The target is a SWIM-type domain-containing protein from an Acidobacteriota bacterium.

Target sequence: MFKLVLSNPEKQLKNGFEKCRQMHPKVSINGAIGNYHVIGNENKYNVKLFRDERGQKIAECCCKANENGMFCYHIAAAVLAHTGIMRQRQAA

Starting nanobody, numbered sequentially like the target: QVQLQESGGGLVQAGGSLRLSCAASGTTVSGKNMGWYRQAPGKEREFVAAITRYDVEVYADSVKGRFTISRDNAKNTVYLQMNSLKPEDTAVYYCAVDERKRPYYREFDYWGQGTQVTVSS

Backbone model:
Amino acid sequence: MFKLVLSNPEKQLKNGFEKCRQMHPKVSINGAIGNYHVIGNENKYNVKLFRDERGQKIAECCCKANENGMFCYHIAAAVLAHTGIMRQRQAA
Amino acid sequence: QVQLQESGGGLVQAGGSLRLSCAASGTTVSGKNMGWYRQAPGKEREFVAAITRYDVEVYADSVKGRFTISRDNAKNTVYLQMNSLKPEDTAVYYCAVDERKRPYYREFDYWGQGTQVTVSS
């Protein structure tokens, strides 16, 4: 899996967010926050969102596009879910 | 004046199903983040499900595979289909809308009054 740096998620994931409108992916936590199951049509994908040792936001996905160093809609879907979860924890 | 009206709650036996509705007025559900939360007596309000402005569905682990969120833009309504209900699902369920145009989920601006769901053994 390629570690993709999310330096500007709104720009980097723009096409992925629009693809989500077609795919209607379902996202849930896979064991711990930062680890997500993303279900598109029929396949499950694992997405990891974390910070590296330098504090950079990193995304990884087990899909074919990620193997080619590309941002996929699975990462976009996971970022949407992650942001909501992190915001809710702060409000609690 | 944004208003959200939940309906469809009630008493159901464990294993049963209910569909909650959230009708919006003063705003549209299309293209916005919408969410469902629940609160049981003596507990904090907890996240159940959301549908993002990009139609990504997000579920709490406790409800995944059992609950489905959807929206009907023509009826300006968001639904929560609840299957295989358990006593632990007993709570007041609240609908919420985020009026922001951000690409990702942050926070909800308006909330409904809630609808009671009671699941008996």
């Amino acid at each position: 899996m390629f570690k993709l740096v999310l330096s500007n998620p709104e720009k980097q994931l723009k096409n992925g967010f629009e693809k989500c409108r077609q795919m209607h992916p379902k996202v849930s936590i896979n064991g711990a926050i930062g680890n997500y199951h993303v279900i598109g049509n029929e396949n499950k994908y694992n997405v990891k969102l974390f910070r590296d040792e330098r504090g950079q936001k990193i995304a990884e996905c087990c899909c074919k596009a990620n193997e080619n160093g590309m941002f996929c809609y699975h990462i976009a879907a996971a970022v949407l879910a992650h942001t909501g979860i992190m915001r809710q924890r702060q409000a609690a | 004046q944004v208003q959200l009206q939940e309906s469809g709650g009630g008493l159901v036996q464990a294993g049963g199903s209910l569909r909650l509705s959230c009708a919006a007025s003063g705003t549209t559900v299309s293209g916005k983040n919408m969410g469902w939360y629940r609160q049981a007596p003596g507990k904090e309000r907890e996240f159940v499900a959301a549908i993002t402005r990009y139609d990504v569905e997000v579920y709490a682990d406790s409800v995944k595979g059992r609950f489905t969120i959807s929206r009907d833009n023509a009826k300006n309504t968001v639904y929560l289909q609840m299957n295989s209900l358990k006593p632990e699902d007993t709570a007041v369920y609240y609908c919420a809308v985020d009026e922001r145009k951000r690409p990702y989920y942050r926070e909800f601006d308006y909330w409904g009054q809630g609808t009671q769901v009671t699941v008996s053994s």

All structures here are computer models, and the outcomes are predicted from them rather than measured.

## Step 1: P103→H

The binder's P103, in CDR3, touches target E10. Is predicted binding weaker or stronger with P103→H?

Prediction: Stronger. Histidine keeps the E10 contact and reaches target F17, perhaps because its larger, flat ring suits an aromatic neighbor. The mutation carries forward.

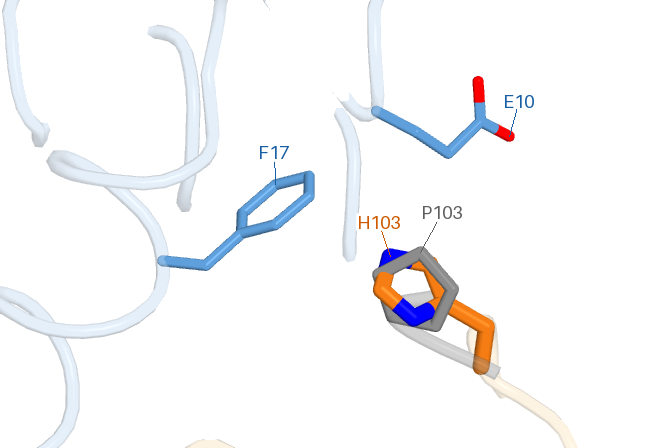
P103→H beside target E10 and F17, with the old side chain gray, the new one orange and target residues blue. Throughout, dashed lines are the polar contacts of just the one model drawn; some don't hold up in repeat predictions, and the text doesn't count them.

## Step 2: R53→S + Y54→H

In CDR2, R53 makes a backbone hydrogen bond to target R21, close to its like charge. Y54 lies against target F17, R21 and L80. How does R53→S + Y54→H look for modeled binding?

Prediction: Very poor; binding deteriorates sharply. Both positions keep their partners, though CDR3 loses contacts, including E107's salt bridge to target R87. Histidine may cover the hydrophobic patch less well, but either mutation could be responsible. Both are dropped.

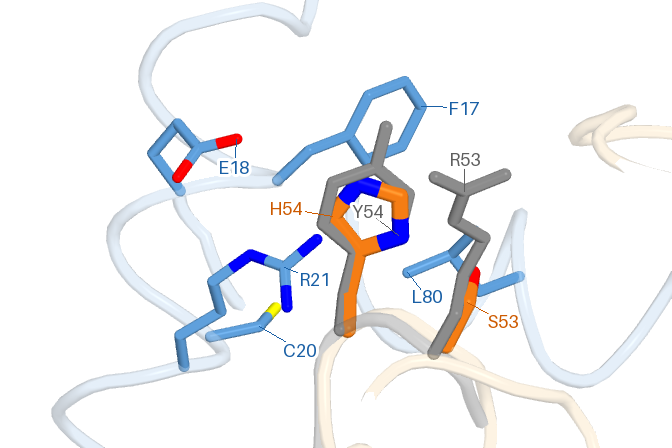
R53→S + Y54→H with target F17, E18, C20, R21 and L80.

## Step 3: R106→S

CDR3's R106 touches target T83 and sits near the similarly charged R87. Should we expect R106→S to be a downgrade from the best design so far?

Prediction: No, essentially a lateral move. Serine touches R87, while a few contacts vanish elsewhere. Relief from repulsion may offset those losses. R106 stays.

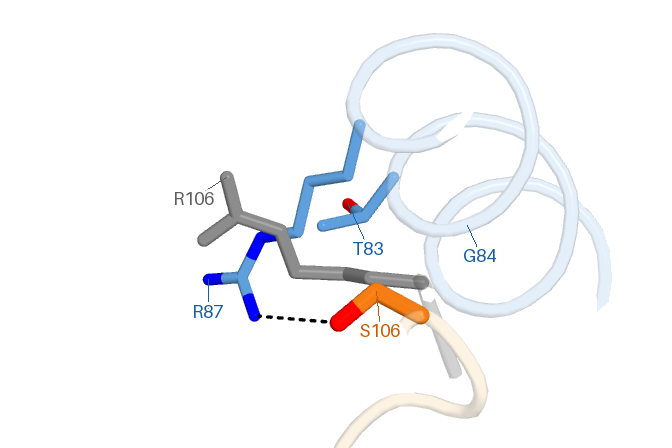
R106→S with target T83, G84 and R87.

## Step 4: E57→R + R106→Y

CDR2's E57 forms backbone hydrogen bonds with target P25 and V27 and rests against K26. R106 still touches target T83. Does E57→R + R106→Y raise, lower or preserve predicted binding?

Prediction: Lowers it. R57 keeps those contacts and adds a hydrogen bond to the target's H24 backbone. Y106 meets target G84, and H103 loses target F17. A positive charge beside K26 may be unfavorable, but the mutations' effects cannot be separated. Neither is kept.

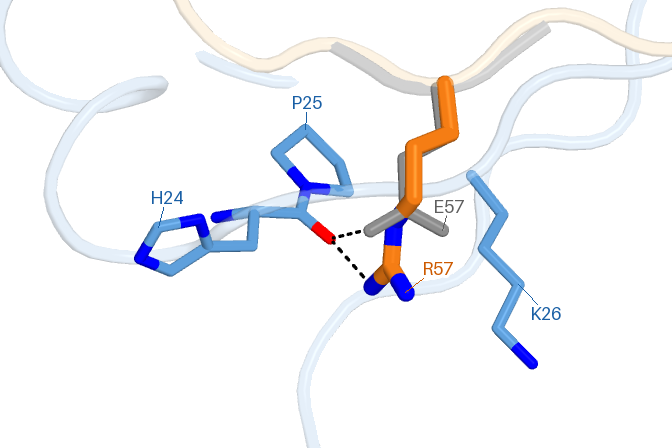
E57→R with target H24, P25 and K26.

## Step 5: V56→G

CDR2's V56 nestles among target C20, P25, V27, A77 and L80. What, is the predicted consequence of V56→G for binding?

Prediction: Decline, and a steep one. The binder can no longer be placed reliably on the target. Glycine probably leaves this hydrophobic pocket empty and loosens the loop. V56 stays.

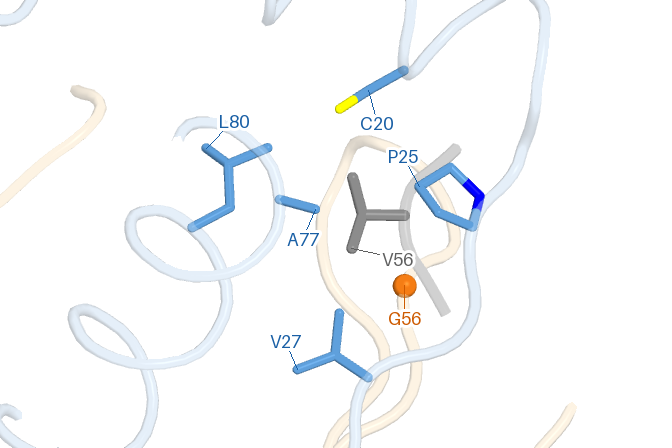
V56→G with target C20, P25, V27, A77 and L80.

## Step 6: R53→S + E57→N

R53 hydrogen-bonds through the backbone to target R21, and E57 to target P25 and V27. Is R53→S + E57→N predicted to improve on the best design so far?

Prediction: No, it is a long way backward, and both are discarded. The model finds no trustworthy arrangement of the complex. R53→S also featured in step 2's sharp decline, which casts suspicion on it, though it has not been tested alone.

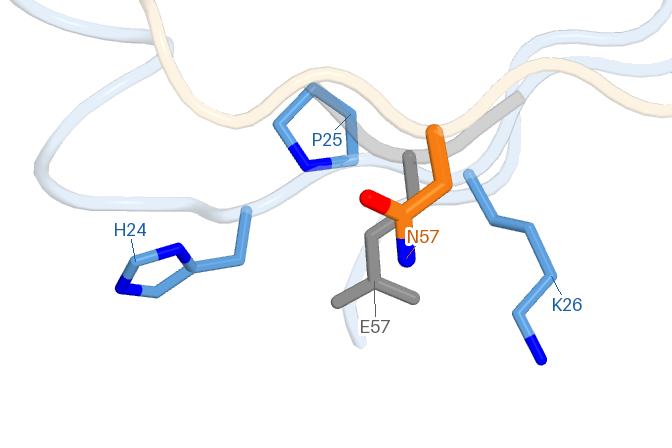
E57→N with target H24, P25 and K26.

## Step 7: D55→L + R106→W

CDR2's D55 touches target H24, while R106 lies against target T83, near R87. With D55→L + R106→W, is binding expected to be weaker or stronger?

Prediction: Stronger, and both carry forward. L55 contacts target R21 as well as H24. W106 covers A81, G84 and I85 on a target helix and hydrogen-bonds to the G84 backbone. The binder's Y59 also gains a backbone bond with target I29.

Glycine has no side chain, so G84 plausibly leaves room for a broad ring. This step alone cannot divide the credit between the mutations.

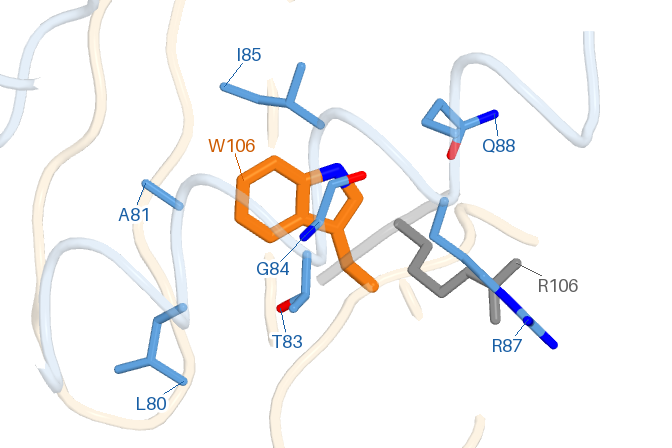
R106→W with target L80, A81, T83, G84, I85, R87 and Q88.

## Step 8: V56→E

V56 occupies the pocket lined by target C20, P25, V27, A77 and L80. How does V56→E look for predicted binding?

Prediction: Poor; binding deteriorates. Glutamate still touches P25, A77 and L80 but loses C20 and V27. Its carbon stem may partly replace valine, while its charge is probably costly in such nonpolar surroundings. Valine remains.

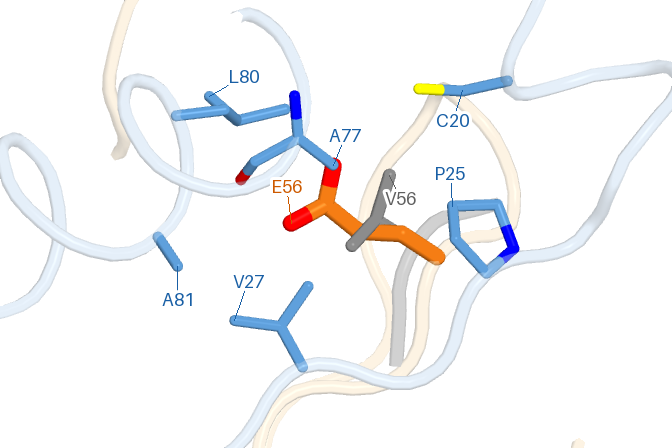
V56→E with target C20, P25, V27, A77, L80 and A81.

## Step 9: V56→K + E57→Y

V56 fills that same pocket, and its neighbor E57 runs alongside target P25, K26 and V27. Should V56→K + E57→Y be considered a predicted downgrade?

Prediction: Yes, a severe one, and neither is kept. No dependable binding position emerges. Given steps 5 and 8, the likelier cause is a long, charged lysine in the hydrophobic pocket.

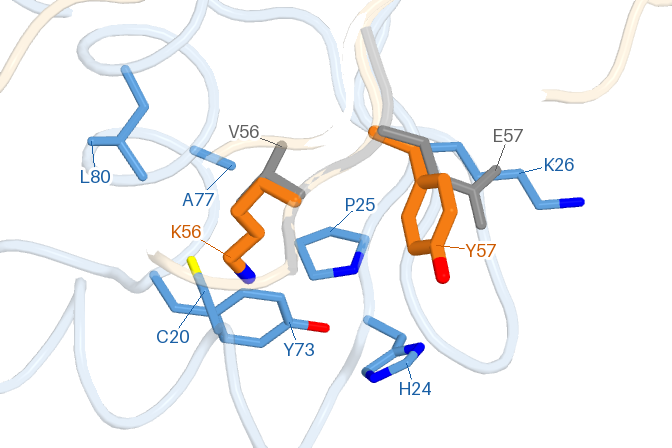
V56→K + E57→Y laid onto the earlier design's pose, with target C20, H24, P25, K26, Y73, A77 and L80.

## Step 10: Y104→D + Y105→D

In CDR3, Y104 spreads over target P9, E10, F17, V79 and T83, and Y105 touches T83 and R87. Consider Y104→D + Y105→D. Does it raise, lower or preserve computed binding?

Prediction: Lowers it. D104 retains only a backbone hydrogen bond to T83, while D105 keeps its partners and adds a salt bridge to R87. That charge pair apparently cannot repay the lost aromatic contact. Both tyrosines stay.

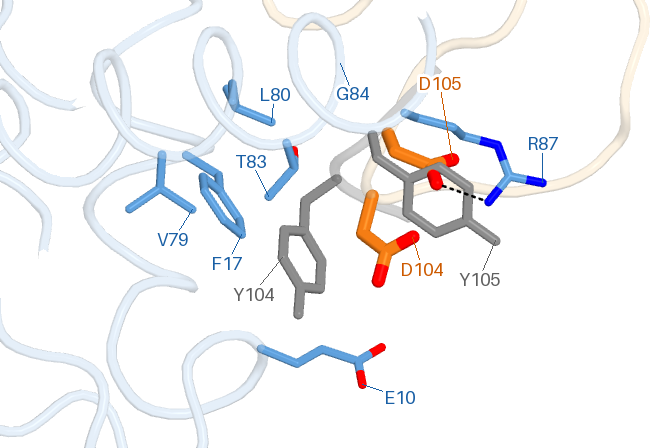
Y104→D + Y105→D with target E10, F17, V79, L80, T83, G84 and R87.

## Step 11: W106→S

W106 covers target A81, G84 and I85 and hydrogen-bonds to the G84 backbone. Which word describes the modeled effect of W106→S on binding?

Prediction: Decline. Serine gives up all of this and touches only target R87. Since serine matched arginine in step 3, tryptophan's coverage of the helix likely supplied at least part of step 7's gain. W106 is retained.

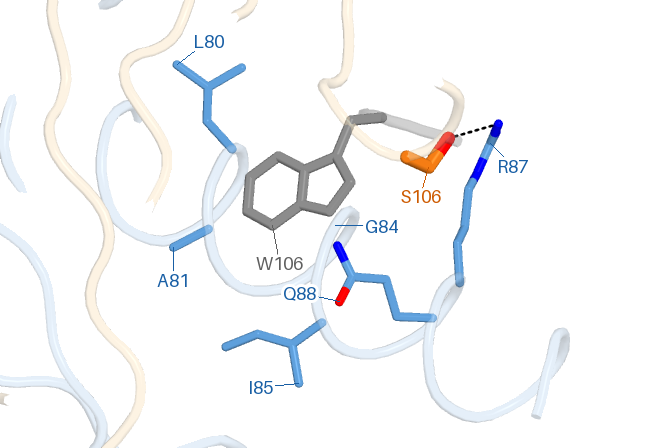
W106→S with target L80, A81, G84, I85, R87 and Q88.

## Step 12: Y59→S

CDR2's Y59 makes backbone hydrogen bonds with V27 and I29 of a target strand. Would Y59→S be a predicted improvement on the best design so far?

Prediction: No, it falls behind. S59 keeps the V27 bond but loses I29, and framework D61 loses its hydrogen bond to target G31. Tyrosine favors strand conformations and may help hold this stretch in line. Y59 stays.

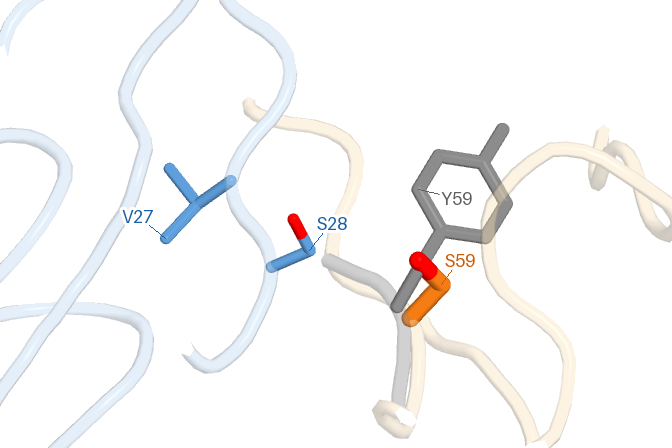
Y59→S with target V27 and S28.

## Step 13: K101→L

CDR3's K101 has no lasting contact with the target. Does K101→L make predicted binding weaker or stronger?

Prediction: Stronger, so it carries forward. Leucine makes no consistent contact either, while binder V56 loses target L80 and binder Y104 loses target V79. The contacts do not explain the gain.

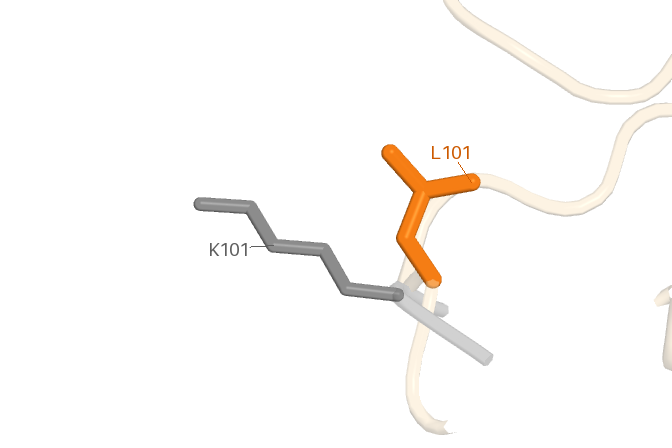
K101→L, with no target residue close enough to draw.

## Step 14: E57→Y

E57 rests against target K26 and bonds through its backbone to P25 and V27. How does E57→Y alone look for modeled binding?

Prediction: Unremarkable, with binding about unchanged. Tyrosine preserves all these contacts, suggesting that the negative charge is dispensable and pointing further toward V56→K as the trouble in step 9. E57 stays.

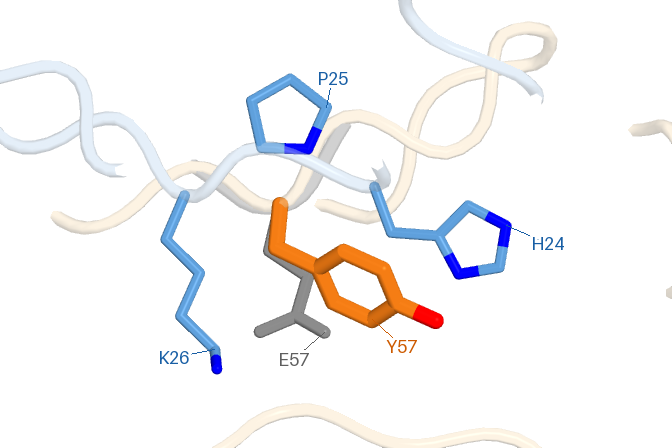
E57→Y with target H24, P25 and K26.

## Step 15: E57→P

E57's backbone pairs with target P25 and V27, on either side of K26. Is E57→P expected to be a downgrade from the best design so far?

Prediction: No, essentially a sideways move. Proline lacks a backbone NH and loses the P25 bond, but keeps its contacts with K26 and V27. New contacts, such as binder V58 against target V27, may compensate. The mutation is not adopted.

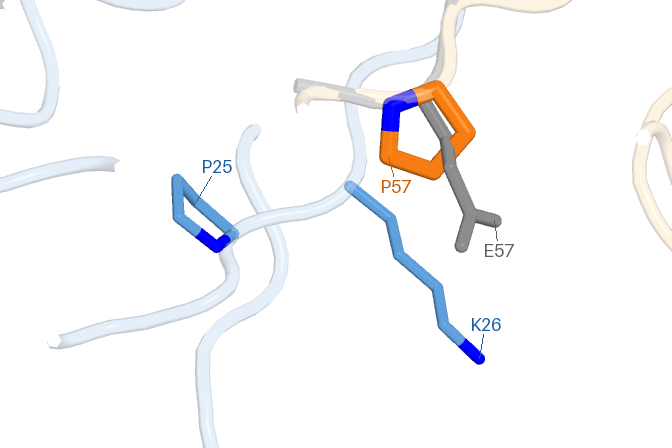
E57→P with target P25 and K26.

## Step 16: E57→Q

E57 holds a negative charge beside target K26, with backbone bonds to P25 and V27. Does the neutral replacement E57→Q raise, lower or preserve predicted binding?

Prediction: Preserves it. Glutamine makes the same contacts, consistent with a position that works mainly through its backbone. E57 remains.

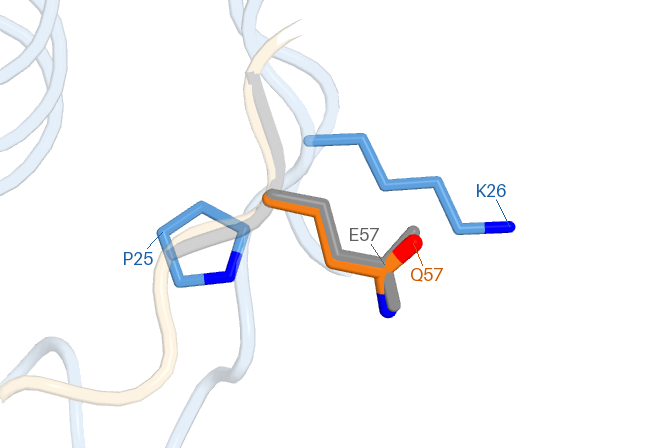
E57→Q with target P25 and K26.

## What the target wants

The best design overall comes from step 13 and carries D55→L + K101→L + P103→H + R106→W. It is predicted to bind far better than the start, with a confidently modeled interface.

Final sequence: QVQLQESGGGLVQAGGSLRLSCAASGTTVSGKNMGWYRQAPGKEREFVAAITRYLVEVYADSVKGRFTISRDNAKNTVYLQMNSLKPEDTAVYYCAVDERLRHYYWEFDYWGQGTQVTVSS

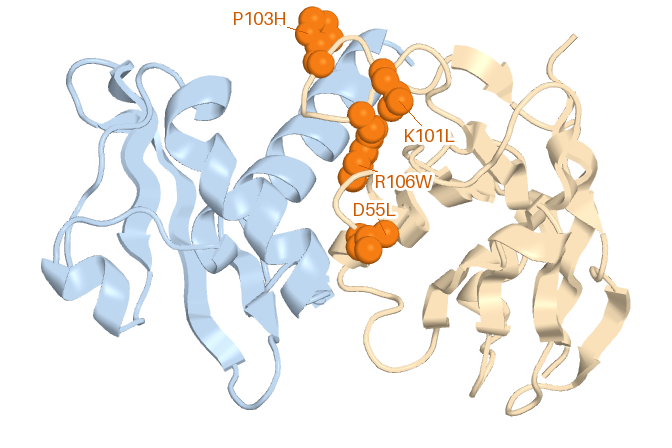
The final complex, with the target pale blue, the binder pale orange and side chains that differ from the start as orange spheres.

In CDR2, the predictions favor a compact hydrophobic side chain at binder position 56, against target C20, P25 and A77. They also favor backbone pairing with the target strand, with tyrosine at 59. Position 57 tolerates tyrosine, proline or glutamine. R53 and Y54, beside target R21 and F17, are best preserved, and L55 fits against R21 and H24, though none of these was changed alone.

In CDR3, they favor aromatic rings on the target's helices: the binder's W106 over A81, G84 and I85, Y104 against E10 and F17, and Y105 against T83 and R87. The binder's H103 and L101 also help in the models, although neither has a steady target contact in the final complex.

The predictions argue against emptying or charging the pocket around binder position 56, shrinking W106 or Y59 to serine, and trading the paired CDR3 tyrosines for aspartates, even when that gains a salt bridge.